Q: A tyrosine sits on a helix in the middle of this site, with a phenylalanine one turn away. What protein is this, and what is set against it?

A: The target is large ribosomal subunit protein bL9 from the Patescibacteria group, possibly just one domain of it. The binder is a 66-residue minibinder. All structures and changes in binding here are computed, and none has been checked by experiment.

Q: The target sequence is: MKVILSQDIENLGKKLDVKEVADGYARNFLIPNNLAKPATEATLKELATAKETLEKQAEEDLKVQEEVASQLDGQEIEMAVKCDDSGKIYGSITAVKIAKAIKDKGFDIKKNQIKLVEPIKEVGEYDDVLIEFPHGLEAKIKIIVTEEPKKEL

The starting binder is: GKLSEEEAEEEFKFIEGMMELPYKVFLKQLAEAKSEEEREALIKNYFSLMGDVFKMAIKVIERFLQ

The predicted pose of the binder on its target:
């Protein structure tokens, strides 16, 4: 009989896969243990609807992510920081700080999307900072690190 | 229809998965069983499931040799 897997099962398949198994195996093991459902007309229709909904959501997410990546690509992000006399910054600029600076420009980017080889430790211009998006999309930004003006009383 | 060598290997891997899953569940249930009647029922059910899996394995072999 055909069954719809209720979860990922090693060597059997992934969640929502339709698999053909012996009737006794399905009825006496998979179904009672909530490992699979019978592939009936009703459950197959529900499966098709669920897959269609997921595909539509993925298509809409792709469009949103494409627009964000396109708008962000080539952007220049200025970050003013405190430095010593040699141009070394106190601490470093991490993906967390870059994500915050990008968010201040109106882009909601998570720190794990920013592919920074190493934290930025000096003032200067840093080209081609990679930002990864879902669906294999990318953007490259320029980070401009400048010295924060010293405050006077 | 007839299975290629690669298709037969995939079907046997599926059969292997069908054997391993009930075995793990069976060992856990057997260790937790508290009566002779419960143990006997678990053993009987386990061998019945393995019989079903072996029938599927025979069909795969027949399709490969077709």
């Amino acid at each position: 009989m055909k069954v719809i897997l209720s979860q990922d099962i090693e060597n059997l398949g992934k969640k929502l896969d339709v698999k053909e198994v012996a009737d006794g195996y399905a009825r006496n093991f998979l179904i009672p243990n909530n490992l699979a459902k019978p592939a009936t007309e009703a459950t197959l229709k529900e499966l098709a609807t669920a897959k269609e909904t997921l595909e539509k959501q993925a298509e809409e997410d792709l469009k949103v992510q494409e627009e964000v990546a396109s708008q962000l690509d080539g952007q220049e992000i200025e970050m003013a920081v405190k430095c010593d006399d040699s141009g070394k910054i106190y601490g470093s600029i991490t993906a967390v700080k870059i994500a915050k600076a990008i968010k201040d420009k109106g882009f909601d980017i998570k720190k794990n999307q920013i592919k920074l080889v190493e934290p930025i430790k000096e003032v200067g211009e840093y080209d081609d900072v990679l930002i990864e998006f879902p669906h294999g999309l990318e953007a490259k930004i320029k980070i401009i690190v400048t010295e924060e003006p010293k405050k006077e009383l | 229809g007839k299975l290629s060598e690669e298709e037969a290997e995939e079907e046997f891997k599926f059969i292997e998965g069908m054997m391993e899953l009930p075995y793990k569940v069976f060992l856990k249930q057997l260790a937790e069983a508290k009566s002779e009647e419960e143990r006997e029922a678990l053993i009987k059910n386990y061998f019945s499931l393995m019989g079903d899996v072996f029938k599927m394995a025979i069909k795969v072999i027949e399709r490969f040799l077709q």

How do they meet?

A: The binder's first helix lies along a largely nonpolar strip formed by target Ile9, Leu12, Val21, Tyr25, Phe29 and Leu35. Its second helix meets Tyr25 and Phe29 too, along with target Ala22, Gly24 and Asn28. Each variant is compared with the template, the best design so far.

Q: What does L21K do in the first helix?

A: Predicted affinity falls sharply. Binder Leu21 nestles against target Ile9, Phe29 and Leu35, and with lysine the model finds no reliable arrangement of the complex. A charge is probably too costly to bury among those greasy side chains.

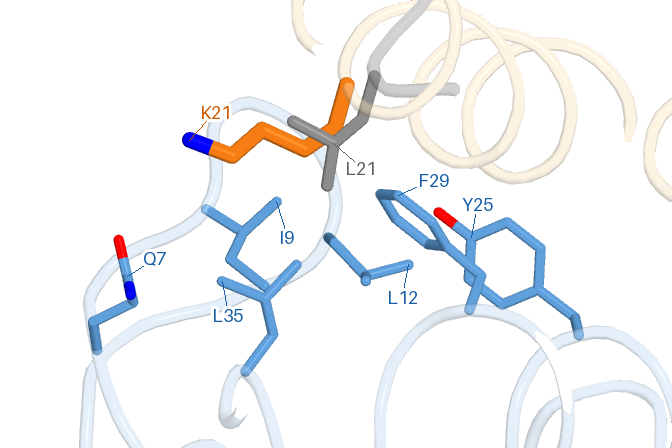
L21K beside target Ile9, Phe29 and Leu35, with the old side chain gray, the new one orange and target residues blue. These views use one predicted model apiece and draw its polar contacts as dashes; a bond that most other predictions lack is treated as absent in the text.

Q: And P22W/L49H, one mutation in each helix?

A: This variant is far less likely to bind, by the model. Binder Pro22 and Leu49 both rest on target Tyr25 and Phe29, and Leu49 also reaches Asn28. The variant cannot be docked with confidence. The new rings may crowd the target's aromatic pair, but neither mutation can be blamed alone.

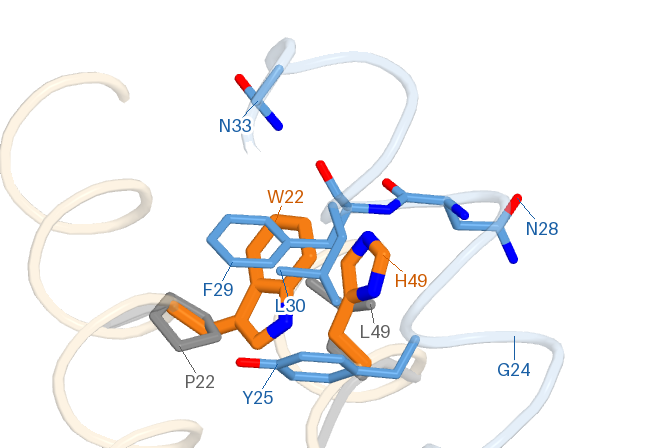
P22W/L49H laid onto the template's pose, near target Tyr25, Asn28 and Phe29.

Q: How does M18A/P22N fare?

A: It performs about the same in silico, so the template stays. Binder Met18 touches target Leu12, Val21 and Tyr25, with a backbone hydrogen bond to the tyrosine; alanine keeps only the packing on Tyr25. Binder Asn22 gives up Phe29 but hydrogen-bonds to Tyr25. A loss and a gain might be cancelling.

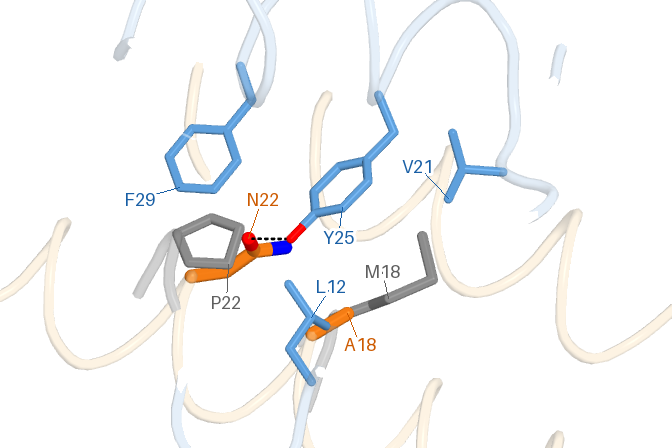
M18A/P22N with target Leu12, Val21, Tyr25 and Phe29.

Q: What about M56Q, in the second helix?

A: Predicted affinity rises, and this becomes the template. Binder Met56 simply lies against target Val21 and Ala22. Glutamine still touches Val21 and adds hydrogen bonds to the backbone of target Glu20 and Ala22. An amide of similar length seems to suit this exposed stretch of main chain better than a thioether.

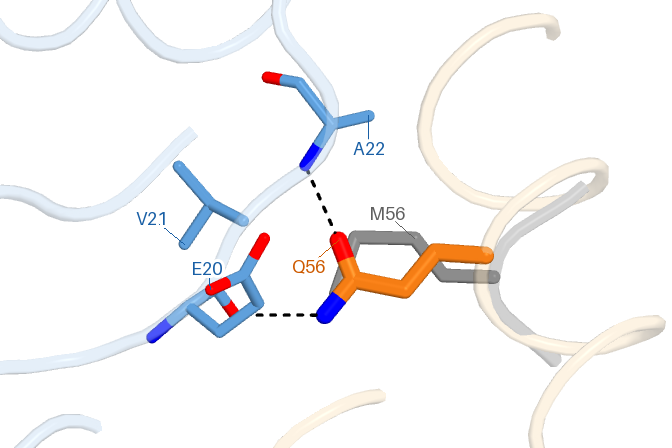
M56Q next to target Glu20, Val21 and Ala22.

Q: What happens with F14L/G17M?

A: The pair is predicted to be very harmful. Binder Phe14 sits against target Leu12, Lys19 and Val21, while Gly17 only grazes Asn11, Leu12 and Tyr25. No dependable binding mode remains. Leucine may underfill the ring's space, or methionine may not fit where glycine was.

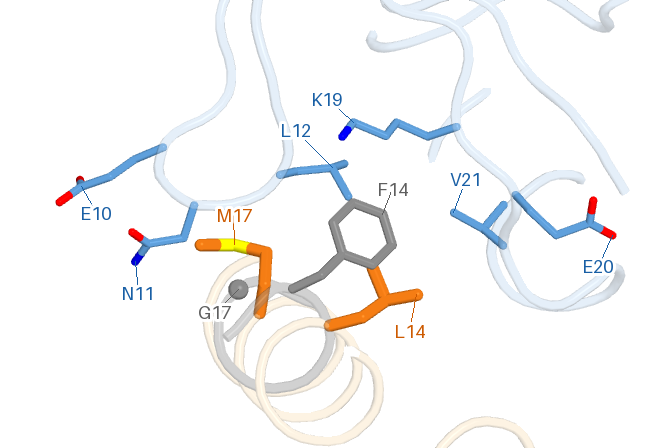
F14L/G17M near target Asn11, Leu12, Lys19 and Val21.

Q: And F14R by itself?

A: It is far inferior by the score. The phenyl ring's packing is gone, and the model cannot settle on a placement for the binder. Arginine would put a positive charge beside target Lys19 and against Leu12 and Val21, plausibly a poor match for all of them.

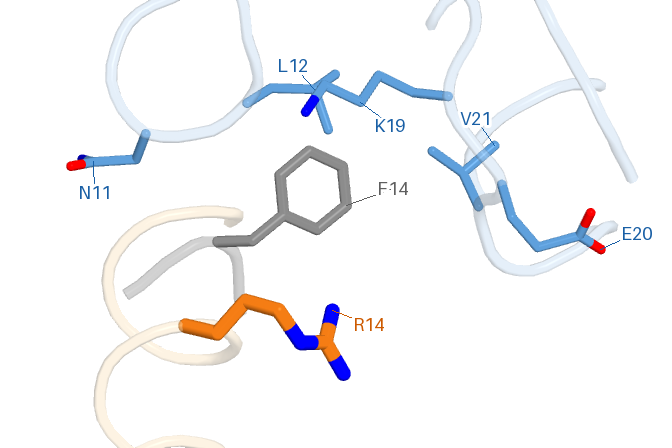
F14R with target Leu12, Lys19 and Val21.

Q: What comes of L49V/V53A in the second helix?

A: The variant outperforms the template in silico and replaces it. In the template, binder Leu49 touches target Asn28 and Phe29; valine reaches Tyr25 as well. Binder Ala53 keeps the contact with Tyr25 that Val53 has. Smaller side chains may let the helix settle around the tyrosine, though this variant does not separate their contributions.

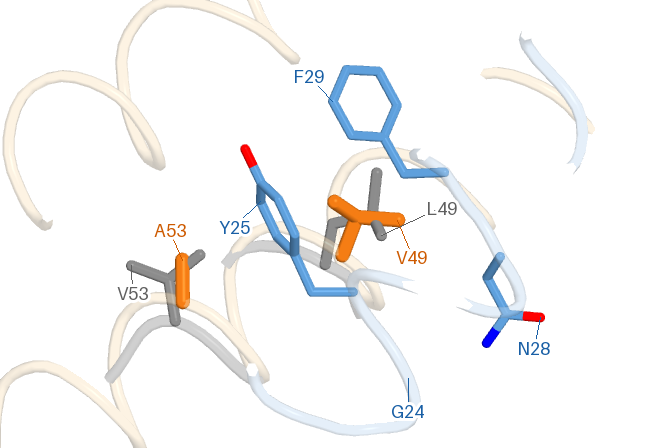
L49V/V53A facing target Tyr25, Asn28 and Phe29.

Q: What is the effect of F14Y?

A: Predicted affinity drops steeply. Binder Tyr14 holds no lasting contact with the target, so the packing on Leu12, Lys19 and Val21 is lost. Binder Met18 also loses target Val21, and binder Leu21 loses Leu35. The spot apparently has no room or partner for the added hydroxyl.

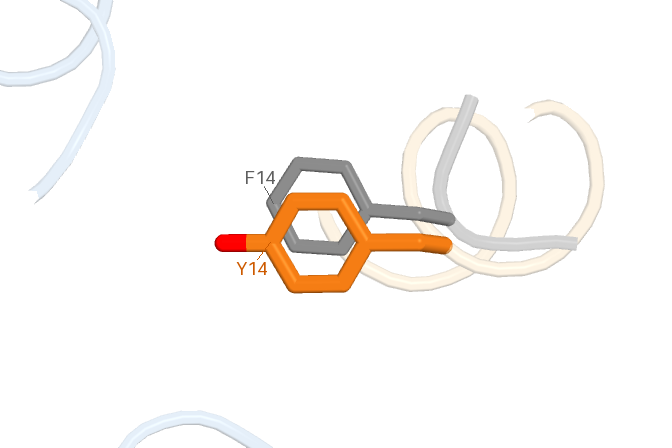
F14Y, with the old binder laid onto the new pose and no target residue near enough to draw.

Q: How about P22N/V60A?

A: This variant is more likely to bind, by the model, and both mutations are carried forward. Binder Pro22 touches target Tyr25 and Phe29, whereas Asn22 here touches only Phe29. Binder position 60, in the second helix, has no stable target contact either way. Binder Met18 regains target Leu12, but the contacts do not clearly explain the gain. Removing a proline from a helix might help, although the credit cannot be assigned.

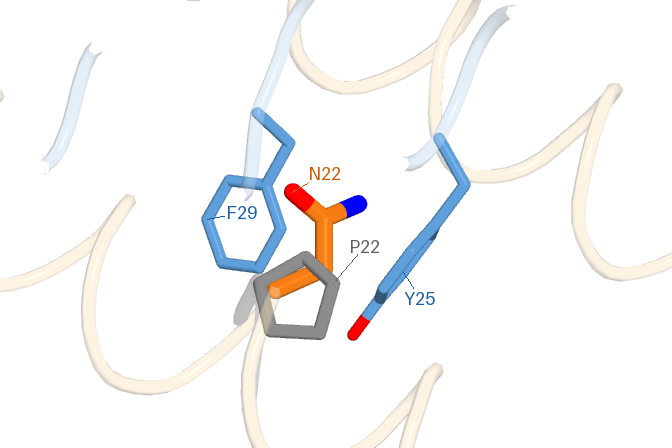
P22N beside target Tyr25 and Phe29.

Q: What does D52Y do in the second helix?

A: Predicted affinity is essentially unchanged, and the template keeps its aspartate. Binder Asp52 lies against target Gly24 and Tyr25 and hydrogen-bonds to the Tyr25 backbone. Tyrosine keeps that packing but contacts and hydrogen-bonds to target Asn28 instead. Elsewhere, binder Asn45 loses its bond to the Asn28 backbone, and binder Lys24 gains a salt bridge with target Glu10. The exchanges seem to balance.

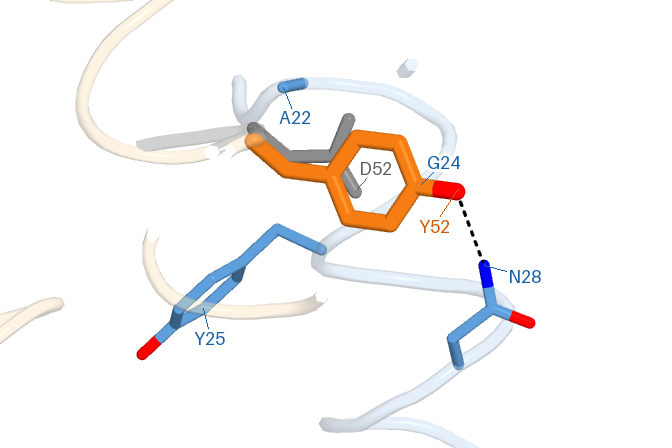
D52Y with target Gly24, Tyr25 and Asn28.

Q: And D52L?

A: It underperforms badly in silico. Leucine touches only target Gly24, and the hydrogen bond disappears. Binder Phe14 also loses target Lys19, and binder Met18 loses Leu12 and Val21. Leucine is close to aspartate in shape, so the likely problem is that it offers no polar group where the target's helix begins.

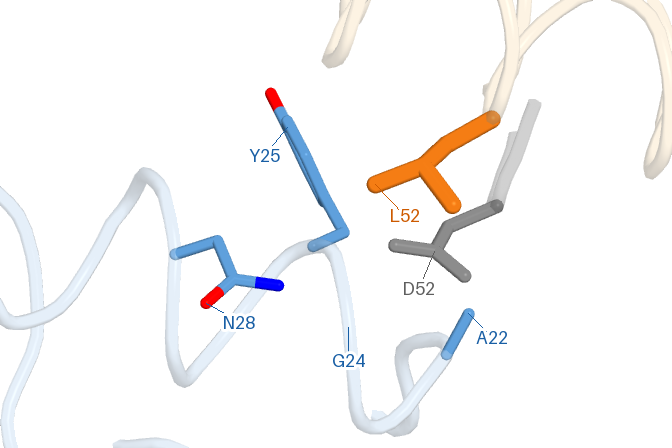
D52L near target Gly24 and Tyr25.

Q: What about G1S, at the binder's N-terminus?

A: It is predicted to be harmless but no help, and is not kept. Neither glycine nor serine stays in touch with the target, so little effect is expected.

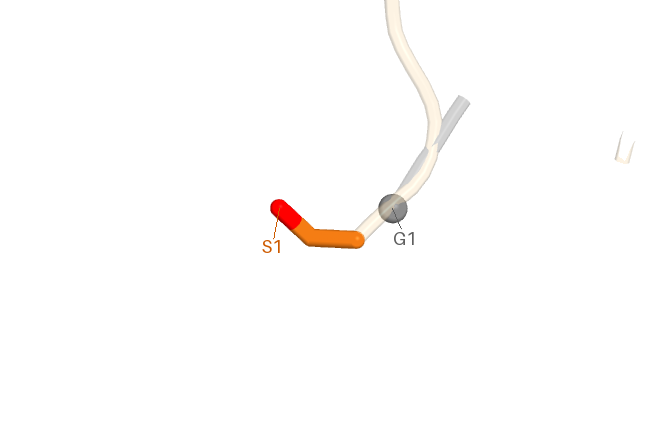
G1S, with no target residue close enough to be shown.

Q: How does L21Y turn out?

A: The binder becomes much less likely to bind, by the model. Tyrosine keeps leucine's contacts with target Ile9, Phe29 and Leu35 and adds Leu12, so the contacts alone do not account for the drop. A bulky ring with a polar tip may fit this nonpolar hollow poorly even while touching more of it.

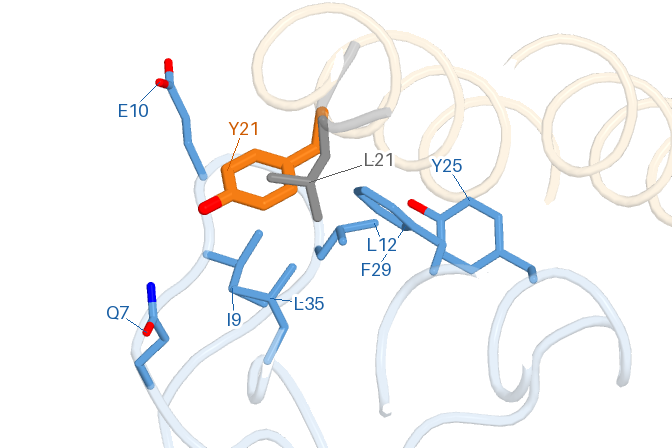
L21Y among target Ile9, Leu12, Phe29 and Leu35.

Q: And G17Y/N45Y, one in each helix?

A: Predicted affinity falls a long way. Binder Gly17 skims target Asn11 and Leu12, and binder Asn45 hydrogen-bonds to the backbone of target Asn28. With both tyrosines, no trustworthy complex emerges. Crowding at position 17 would also fit the F14L/G17M result, but losing the Asn45 bond could matter too.

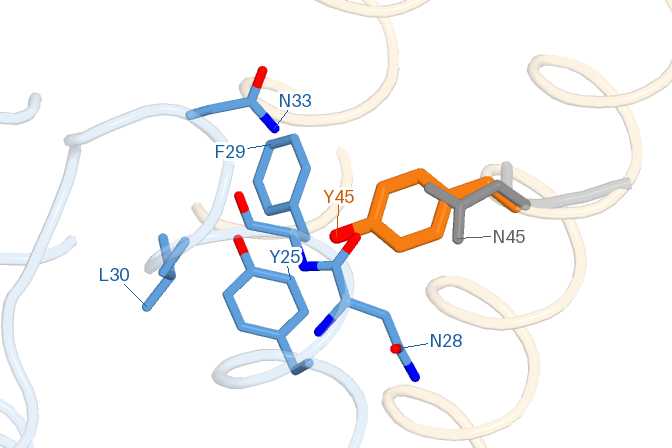
N45Y laid onto the template's pose, near target Asn28 and Phe29.

Q: What does D52E do?

A: It is level with the template by the score and is not adopted. Binder Glu52 still lies against target Gly24 and Tyr25, and its hydrogen bond moves from the backbone of Tyr25 to that of Gly24. The longer acid appears to do the same job.

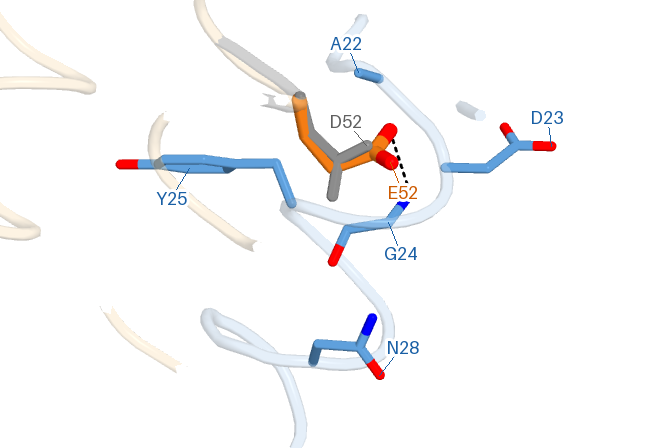
D52E beside target Gly24 and Tyr25.

Q: And the combination V49L/D52E?

A: That is inferior by the score, so the template stands. Binder Glu52 behaves as before, but Leu49 loses the contact with target Tyr25 that valine makes. Binder Asn22 also loses target Phe29, and binder Gln29 loses a hydrogen bond to target Asn33. Since D52E alone is neutral, the leucine is the likely cause, which suggests valine contributes to the earlier L49V/V53A gain.

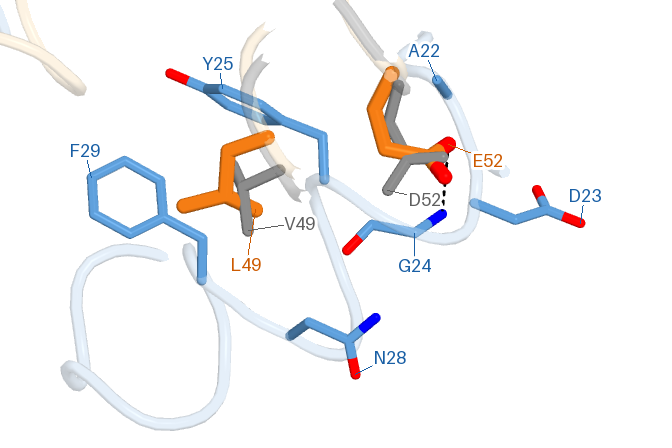
V49L/D52E with target Gly24, Tyr25, Asn28 and Phe29.

Q: Which design is best overall?

A: The one carrying P22N/L49V/V53A/M56Q/V60A. It is far superior to the starting binder by the score, and its interface is modelled with confidence. Its sequence is: GKLSEEEAEEEFKFIEGMMELNYKVFLKQLAEAKSEEEREALIKNYFSVMGDAFKQAIKAIERFLQ

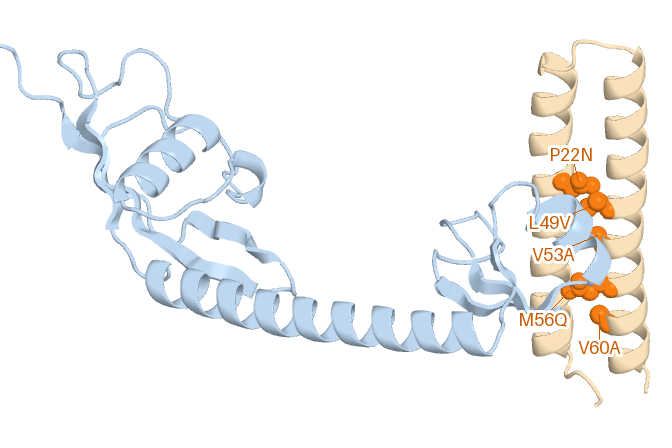
The whole final complex, with the target pale blue, the binder pale orange and side chains that differ from the start as orange spheres.

Q: What does this target want from a binder?

A: The predictions favor nonpolar side chains of the right size along the first helix: phenylalanine at binder position 14, against target Leu12, Lys19 and Val21, and leucine at 21, against Ile9, Phe29 and Leu35. Binder Met18, Asn22 and Val25 cover more of that strip, though alanine at 18 is tolerated alongside P22N.

On the second helix, they favor valine over leucine at 49, facing target Tyr25 and Phe29, and hydrogen-bonding groups around it. Glutamine at 56 reaches the backbone of target Glu20 and Ala22, and position 52 accepts aspartate, glutamate or tyrosine. Binder Asn45 and Gln29 add bonds at the rim, though neither is tested alone.

They disfavor a charge or a tyrosine at binder positions 14 and 21, and leucine at 52. Large side chains at 17, 22 and 45 also look risky, although those are seen only in paired mutations.